This post follows a 71-residue minibinder designed against a Fic family protein from the bacterium *Olsenella phocaeensis*. Many proteins of this family modify other proteins by attaching AMP to them. The sequence used here may be one domain of the full protein.

Target sequence: MTEDWNRPVDLSPEMASALVEAIMQIYSGIIHGNGSQSLAISDSPETQGAIESAVTASLCSHFGQYPCDSCVGQIVKLSTLIAKDHCFPDGNKRTAIVVLMALMKFFVDEDATVDCSQEIMADIVQQIASCGEEKLDAYQRALTAFVLDCLVIGSGERTPSGGIYYASGLSRFRE

Starting binder: MRESIAEIMRTYSADEVVEAVYALIKEGDDFKEFLREIRKEIKKSDPKNRPKYFKVFFLVVTEFLINEFRN

The two are predicted to dock like this:
Amino acid sequence: MTEDWNRPVDLSPEMASALVEAIMQIYSGIIHGNGSQSLAISDSPETQGAIESAVTASLCSHFGQYPCDSCVGQIVKLSTLIAKDHCFPDGNKRTAIVVLMALMKFFVDEDATVDCSQEIMADIVQQIASCGEEKLDAYQRALTAFVLDCLVIGSGERTPSGGIYYASGLSRFRE
Amino acid sequence: MRESIAEIMRTYSADEVVEAVYALIKEGDDFKEFLREIRKEIKKSDPKNRPKYFKVFFLVVTEFLINEFRN
């Protein structure tokens, strides 16, 4: 049985555009520490195009088909694509993780958190971003399962099977 | 006196709302309630207004997350 909040989503073009704009502002702020003065990166057609492609590929339907069979799967897909399309300094990994956590709060619950350090998440996302395309889908599914295992809604309650799997989670990605 | 989220979003730009909410976040006030109200209004709002609500929500949440990890 799929939870209502984990059903796949299909963003309208206007919603997708708003998300792209927001991601560009966040990325610029992370890289330069000042969002409005750092928008020079947002003027790059290549960077904006890559983010537009990532948002469309992860959160929009194509010919009536969702990119993933779950919302969390789509969120994970977006996060890993952000990291993969921008193989630059750690700022890209931080952007990817901040976007993942913010979208969990939006789609799942405003009190939703992923009970895993940002450093561990960044390492996992970086490993996925550097994998061959043949393995990408399997790794994204493994991260989706890991995020669901770490999901906490409200005052520290864990979802079923939400244990601490940092070491085992990393071993999953080596298979 | 507090205005409704819908009235605020009609009156001010997304950037103005985000900046005002950042000040409230620094004071530790109403952060969760603001997020809850925005998510509720998105479901009720005219589809043409949803992108603005979404952008505000996303920027507010991420500013909090970014500030927690300042080095």

The binder sat on the target mainly through its helices 3 and 4. Along helix 4, the binder's F54, F58, L59, T62, L65 and I66 lay against a largely greasy surface made by the target's helices, including M15, L19, A22, I26, V98, A102, L103 and F106. Charged residues worked around this patch: the binder's K55 paired with the target's E21, while K32 and R39 on helix 3 paired with the target's D111 and E110. The binder's F69, near the end of helix 4, rested on the target's Q118.

Both the structures and the verdicts on binding are computed, not measured in a laboratory. Each mutant below is compared with the reference, meaning the best design so far, and replaces it only if it is predicted to do better.

### T62A

The first substitution, T62A, sat in the middle of the binder's helix 4. The mutant was predicted to bind more tightly than the starting design and became the reference. T62 had lain against the target's I26 and V98; the smaller A62 kept only I26. Fewer contacts came with a better prediction, perhaps because alanine places no polar group against these two greasy residues.

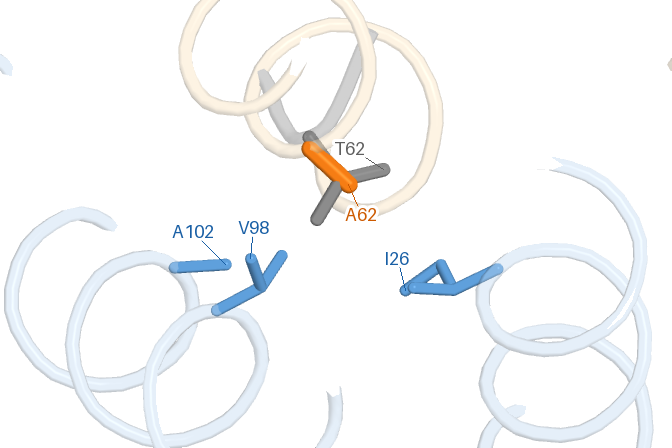
Close-up of T62A, with the old side chain in gray, the new one in orange and the target's I26, V98 and A102 in blue. Here and below, any dashes link polar atoms that lie close in one sampled model; the text goes by what most predictions agree on, which may be fewer bonds.

### A14K

This mutant carried A14K, on the binder's helix 2. It was predicted to bind more weakly, so the reference stayed as it was. A14 had no lasting contact with the target, and K14 managed only a glancing one with the target's Q25. The whole binder shifted in the model, and two hydrogen bonds disappeared: one from the binder's R39 to the backbone of the target's V108, and one from the binder's K55 to the target's Q25. A long, charged side chain in place of a small one may have disturbed the fit.

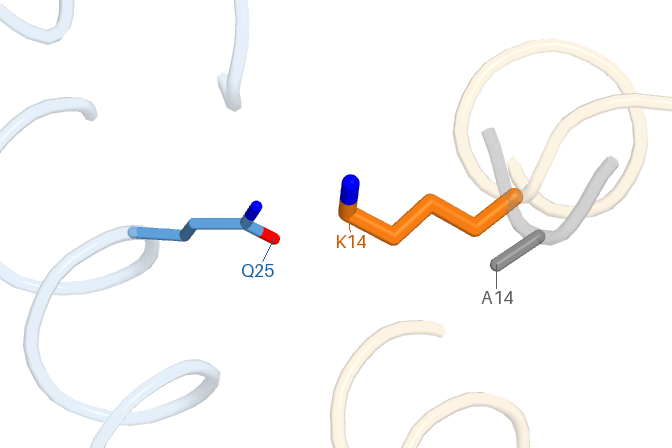
Close-up of A14K, with the old binder laid onto the new pose and the target's Q25 drawn.

### K32R/P51A/F58L

Three substitutions came together here: K32R on the binder's helix 3, and P51A and F58L on helix 4. The modelled interface improved, and all three were carried into the reference. R32 formed a salt bridge with the target's D111, where K32 had made only light contact with E110 and D111. A51 kept the target's M15 but lost E14. L58 held on to the target's A22, A102 and L103 while giving up L19, I23, I26 and V99. The stronger charge pairing at R32 may have helped, but this mutant alone can't show which substitution mattered.

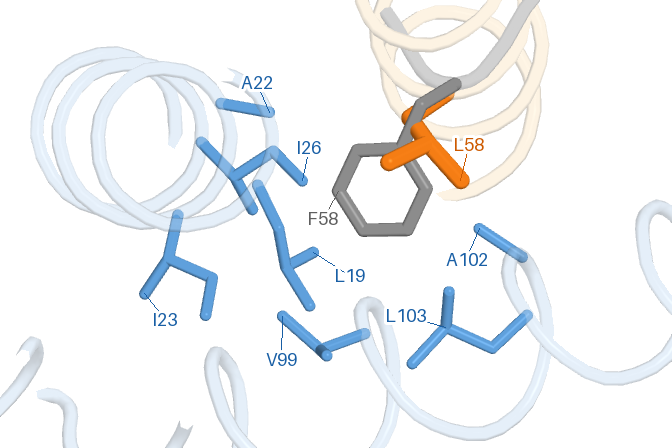
Close-up of F58L, with the target's L19, A22, I23, I26, V99, A102 and L103 drawn.

### L58F

Next, L58F put phenylalanine back at position 58 of the binder and left the other substitutions in place. This was predicted to diminish binding, and the reference kept L58. F58 regained the target's L19 and I26 and still touched A22, A102 and L103, so the larger side chain made more contacts yet fared worse. One possible reason is that the bulky ring fits this crowded patch less comfortably than leucine does. As a single change, it also suggests that F58L contributed to the previous mutant's gain.

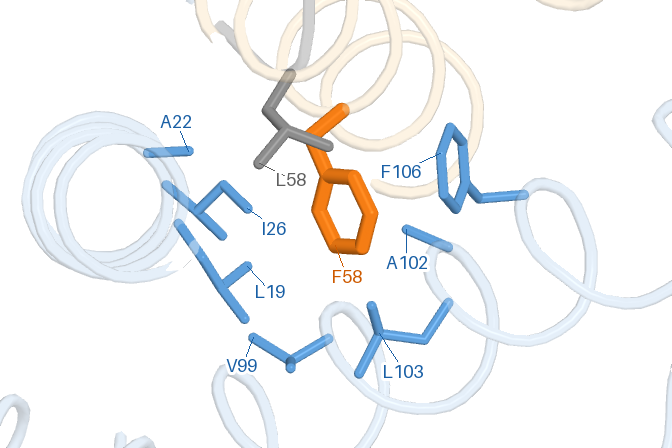
Close-up of L58F, with the target's L19, A22, I26, V99, A102, L103 and F106 drawn.

### V17T

V17T changed a residue on the binder's helix 2. The mutant was predicted to bind more tightly and became the reference. Neither V17 nor T17 held any lasting contact with the target, so the contacts at this position don't explain the result. Elsewhere, the binder's K55 regained its hydrogen bond to the target's Q25, while R70 lost its contact with the target's G33.

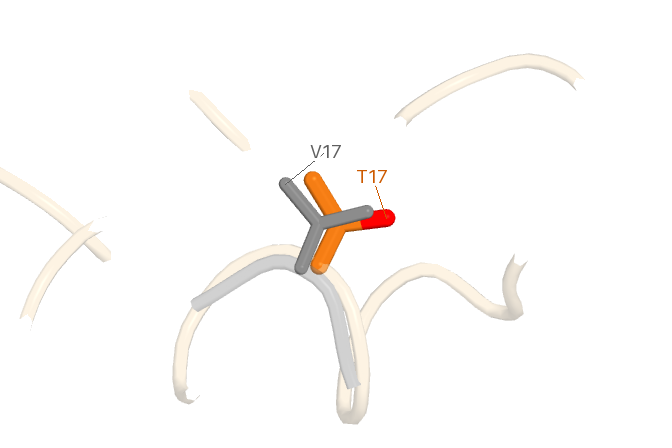
Close-up of V17T, where no target residue is close enough to be drawn.

### K55E/L58A/F69Y

This mutant combined three substitutions along the binder's helix 4: K55E, L58A and F69Y. The modelled interface deteriorated badly, and none of them was kept. In the reference, K55 formed a salt bridge with the target's E21 and a hydrogen bond to Q25, L58 sat against A22, A102 and L103, and F69 covered V98 and Q118. In the mutant the binder settled in a different place: E55 came only loosely near the target's Q127, K135 and Y139, A58 touched Y139, and Y69 had no lasting contact. Reversing the charge opposite the target's E21 would be expected to cause repulsion, but the three effects can't be separated.

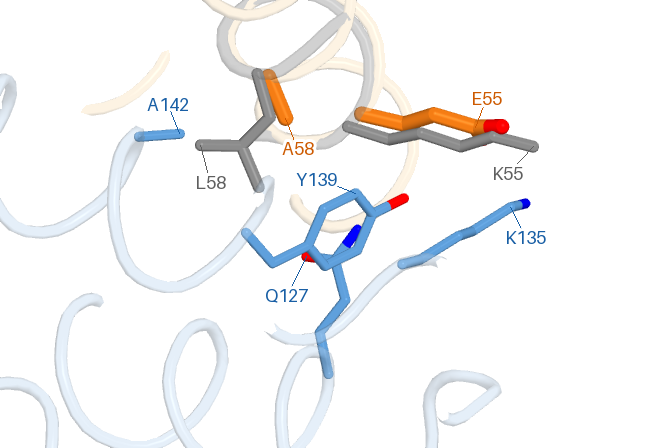
Close-up of L58A and K55E, with the old binder laid onto the new pose and the target's Q127, K135, Y139 and A142 drawn.

### L58F, with T17 in place

L58F was tried once more, this time on a reference that carried T17. It was again predicted to bind more weakly, and L58 stayed. F58 reached the target's L19, I23, I26 and V99 as well as the three residues that L58 already touched. Meanwhile, the binder's F54 lost its contact with the target's L103, and K55 no longer lay against E21. The larger ring may have gained its contacts at its neighbors' expense.

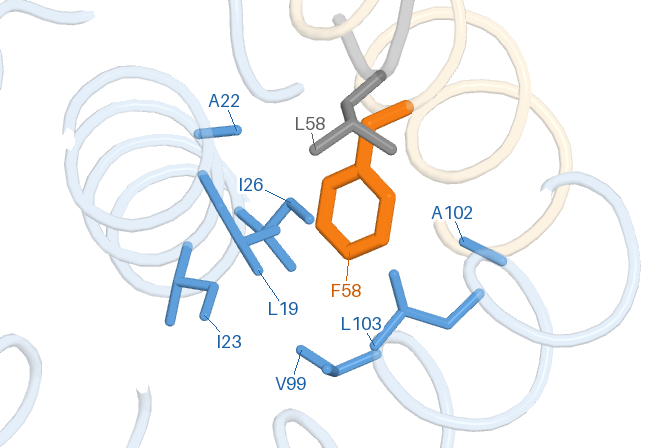
Close-up of L58F in the T17 background, with the target's L19, A22, I23, I26, V99, A102 and L103 drawn.

### Y22M

Y22M exchanged an aromatic residue on the binder's helix 2 for a flexible, greasy one. The mutant was predicted to bind more tightly, and M22 joined the reference. Neither side chain had a lasting contact with the target in this comparison, and no other contact changed, so the model offers no visible reason for the gain.

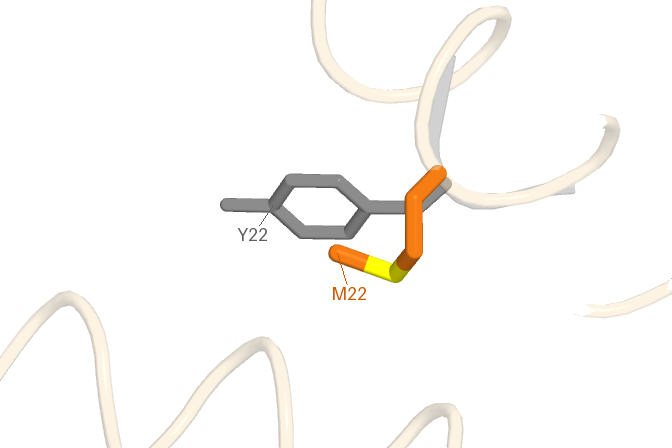
Close-up of Y22M, where no target residue is close enough to be drawn.

### F69L

F69L shortened a side chain near the end of the binder's helix 4. Predicted binding was essentially unchanged, and the reference kept F69. The phenylalanine had touched the target's V98 and Q118, while L69 kept only Q118. Both side chains are greasy, which may be why the swap cost so little.

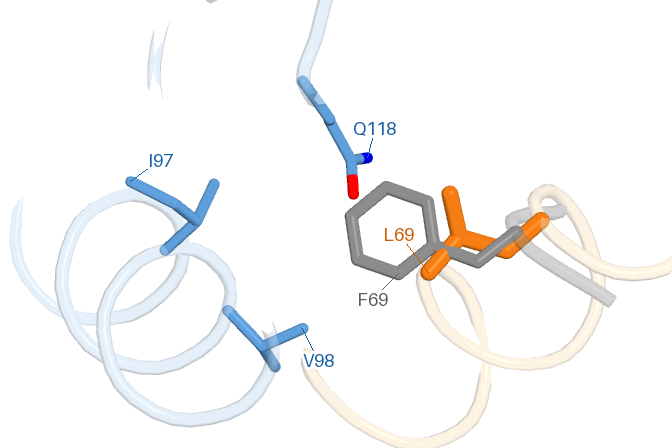
Close-up of F69L, with the target's I97, V98 and Q118 drawn.

### I66L

I66L swapped one greasy side chain for another of the same size, one turn before F69 on the binder's helix 4. The prediction barely moved, and I66 was retained. I66 had rested on the target's G29 and I30; L66 kept I30 and lost G29. With size and greasiness preserved, a small effect is unsurprising.

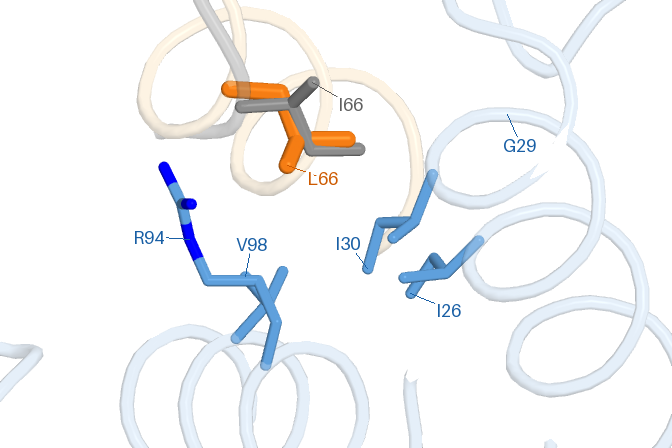
Close-up of I66L, with the target's I26, G29, I30, R94 and V98 drawn.

### F54Y

F54Y added a single hydroxyl group to an aromatic side chain on the binder's helix 4. The mutant was predicted to bind far more weakly, and F54 stayed. F54 had nestled among the target's M15, L19, L103 and F106. Y54 kept three of these, lost L103 and picked up A18. The count of neighbors hardly changed, so the likelier problem is the polar hydroxyl in such greasy surroundings.

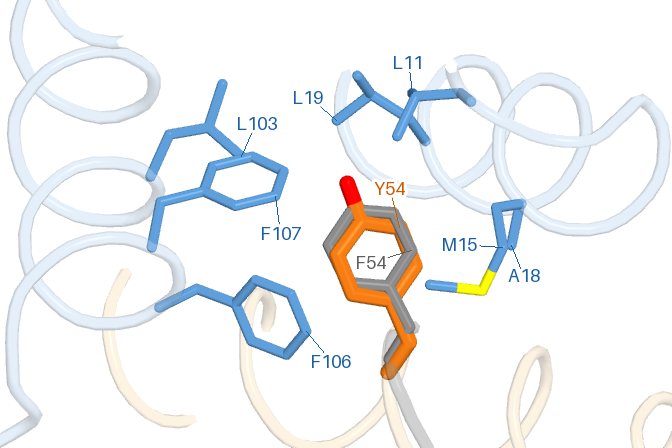
Close-up of F54Y, with the target's L11, M15, A18, L19, L103, F106 and F107 drawn.

### I42T/E63F

Two substitutions came together: I42T on the binder's helix 3 and E63F on helix 4. The pair was predicted to boost binding, and both entered the reference. T42 still touched the target's F106, as I42 had. The visible change was at position 63, where E63 had no lasting contact but F63 lay against the target's Q25, G35, S36 and L39. The binder's I66 also reached G35, and R39 hydrogen-bonded to the backbone of V108. The new aromatic surface plausibly helped, though the pair was never split.

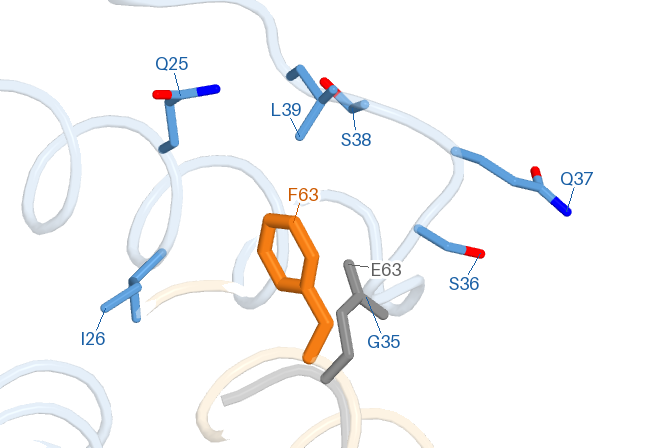
Close-up of E63F, with the target's Q25, I26, G35, S36, Q37, S38 and L39 drawn.

### R2K

R2K exchanged one positive charge for another in the loop at the start of the binder. Predicted binding held steady, and R2 remained. Neither side chain had a lasting contact with the target. The binder's I66 lost its touch on the target's G35, with no clear effect on the prediction. A swap that preserves charge, away from the interface, would be expected to matter little.

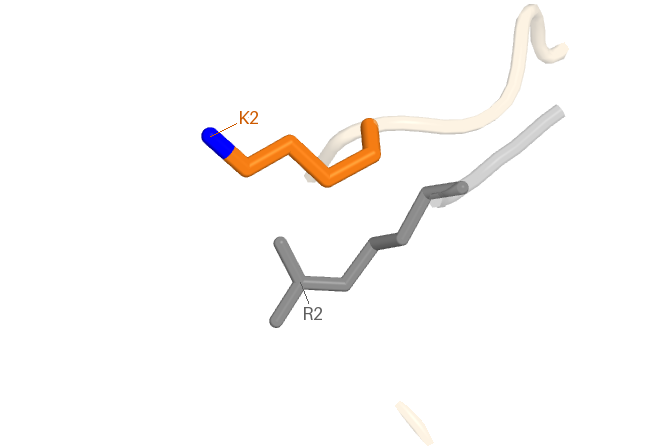
Close-up of R2K, where no target residue is close enough to be drawn.

### R36H

R36H altered a charged residue on the binder's helix 3. The mutant came out level with the reference, which kept R36. The arginine had formed salt bridges with the target's E110 and D111; H36 replaced them with a hydrogen bond to E110. The binder's F63 and I66 also lost contact with the target's G35, while L35 gained E110. The new hydrogen bond may have partly made up for the lost charge pairing.

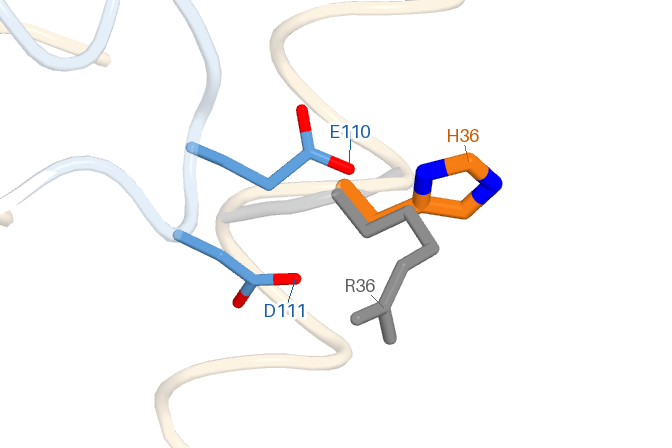
Close-up of R36H, with the target's E110 and D111 drawn.

### F57Q/E68Q

This mutant joined F57Q and E68Q, both on the binder's helix 4. It was predicted to bind more weakly, and neither substitution was adopted. F57 had covered the target's K105 and F106, and Q57 kept only F106. Position 68 had no lasting contact with either residue. Elsewhere, the binder's R39 lost its contact with F106 and its hydrogen bond to the backbone of V108. Trading a greasy ring for a polar side chain beside F106 is a plausible cause, but E68Q can't be ruled out as a contributor.

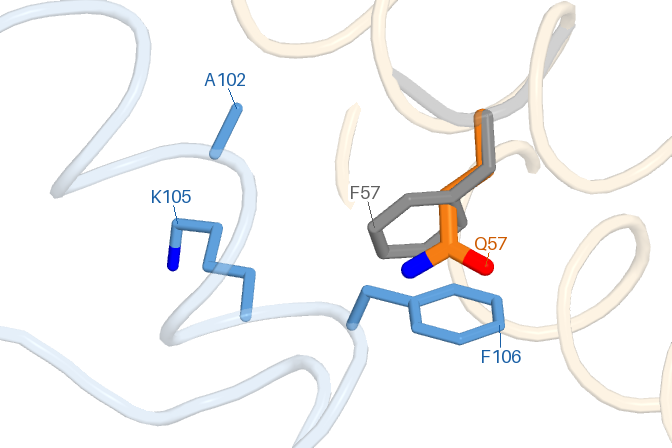
Close-up of F57Q, with the target's A102, K105 and F106 drawn.

### The final design

The best design was therefore the I42T/E63F mutant, which also carried V17T, Y22M, K32R, P51A, F58L and T62A. It was predicted to bind far more tightly than the starting design, and its modelled interface was confident.

Final binder: MRESIAEIMRTYSADETVEAVMALIKEGDDFREFLREIRKETKKSDPKNRAKYFKVFLLVVAFFLINEFRN

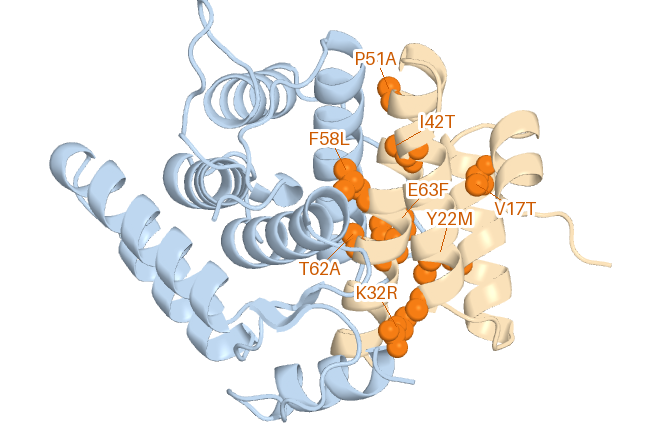
The whole final complex, with the target in pale blue, the binder in pale orange and the side chains that differ from the start as orange spheres.

### What this target wants from a binder

The predictions favor a greasy helix 4 laid against the target's helices. F54 is the clearest case: among the target's M15, L19, L103 and F106 it should stay purely greasy, since a tyrosine there was costly. At position 58, leucine beat phenylalanine in both direct comparisons, so medium size looks better than maximum contact. Alanine at position 62 was also favored over threonine. Positions 66 and 69 seem more forgiving, accepting leucine with little change.

Other lessons are less certain because substitutions came together. An aromatic residue at position 63 appears useful for covering the target's G35, S36 and L39, and a greasy one at position 57 seems to suit K105 and F106.

Around this core, the target's acidic residues call for positive charge. K55 faces E21, and R32, R36 and R39 face E110 and D111. A negative charge at position 55 is best avoided, although it was tested only alongside other changes. Position 36 also tolerated histidine.

On helix 2, lysine at position 14 was unfavorable, while T17 and M22 were favored for reasons the contacts don't reveal. More contacts did not reliably mean better predicted binding: the fit and character of each side chain seemed to matter more.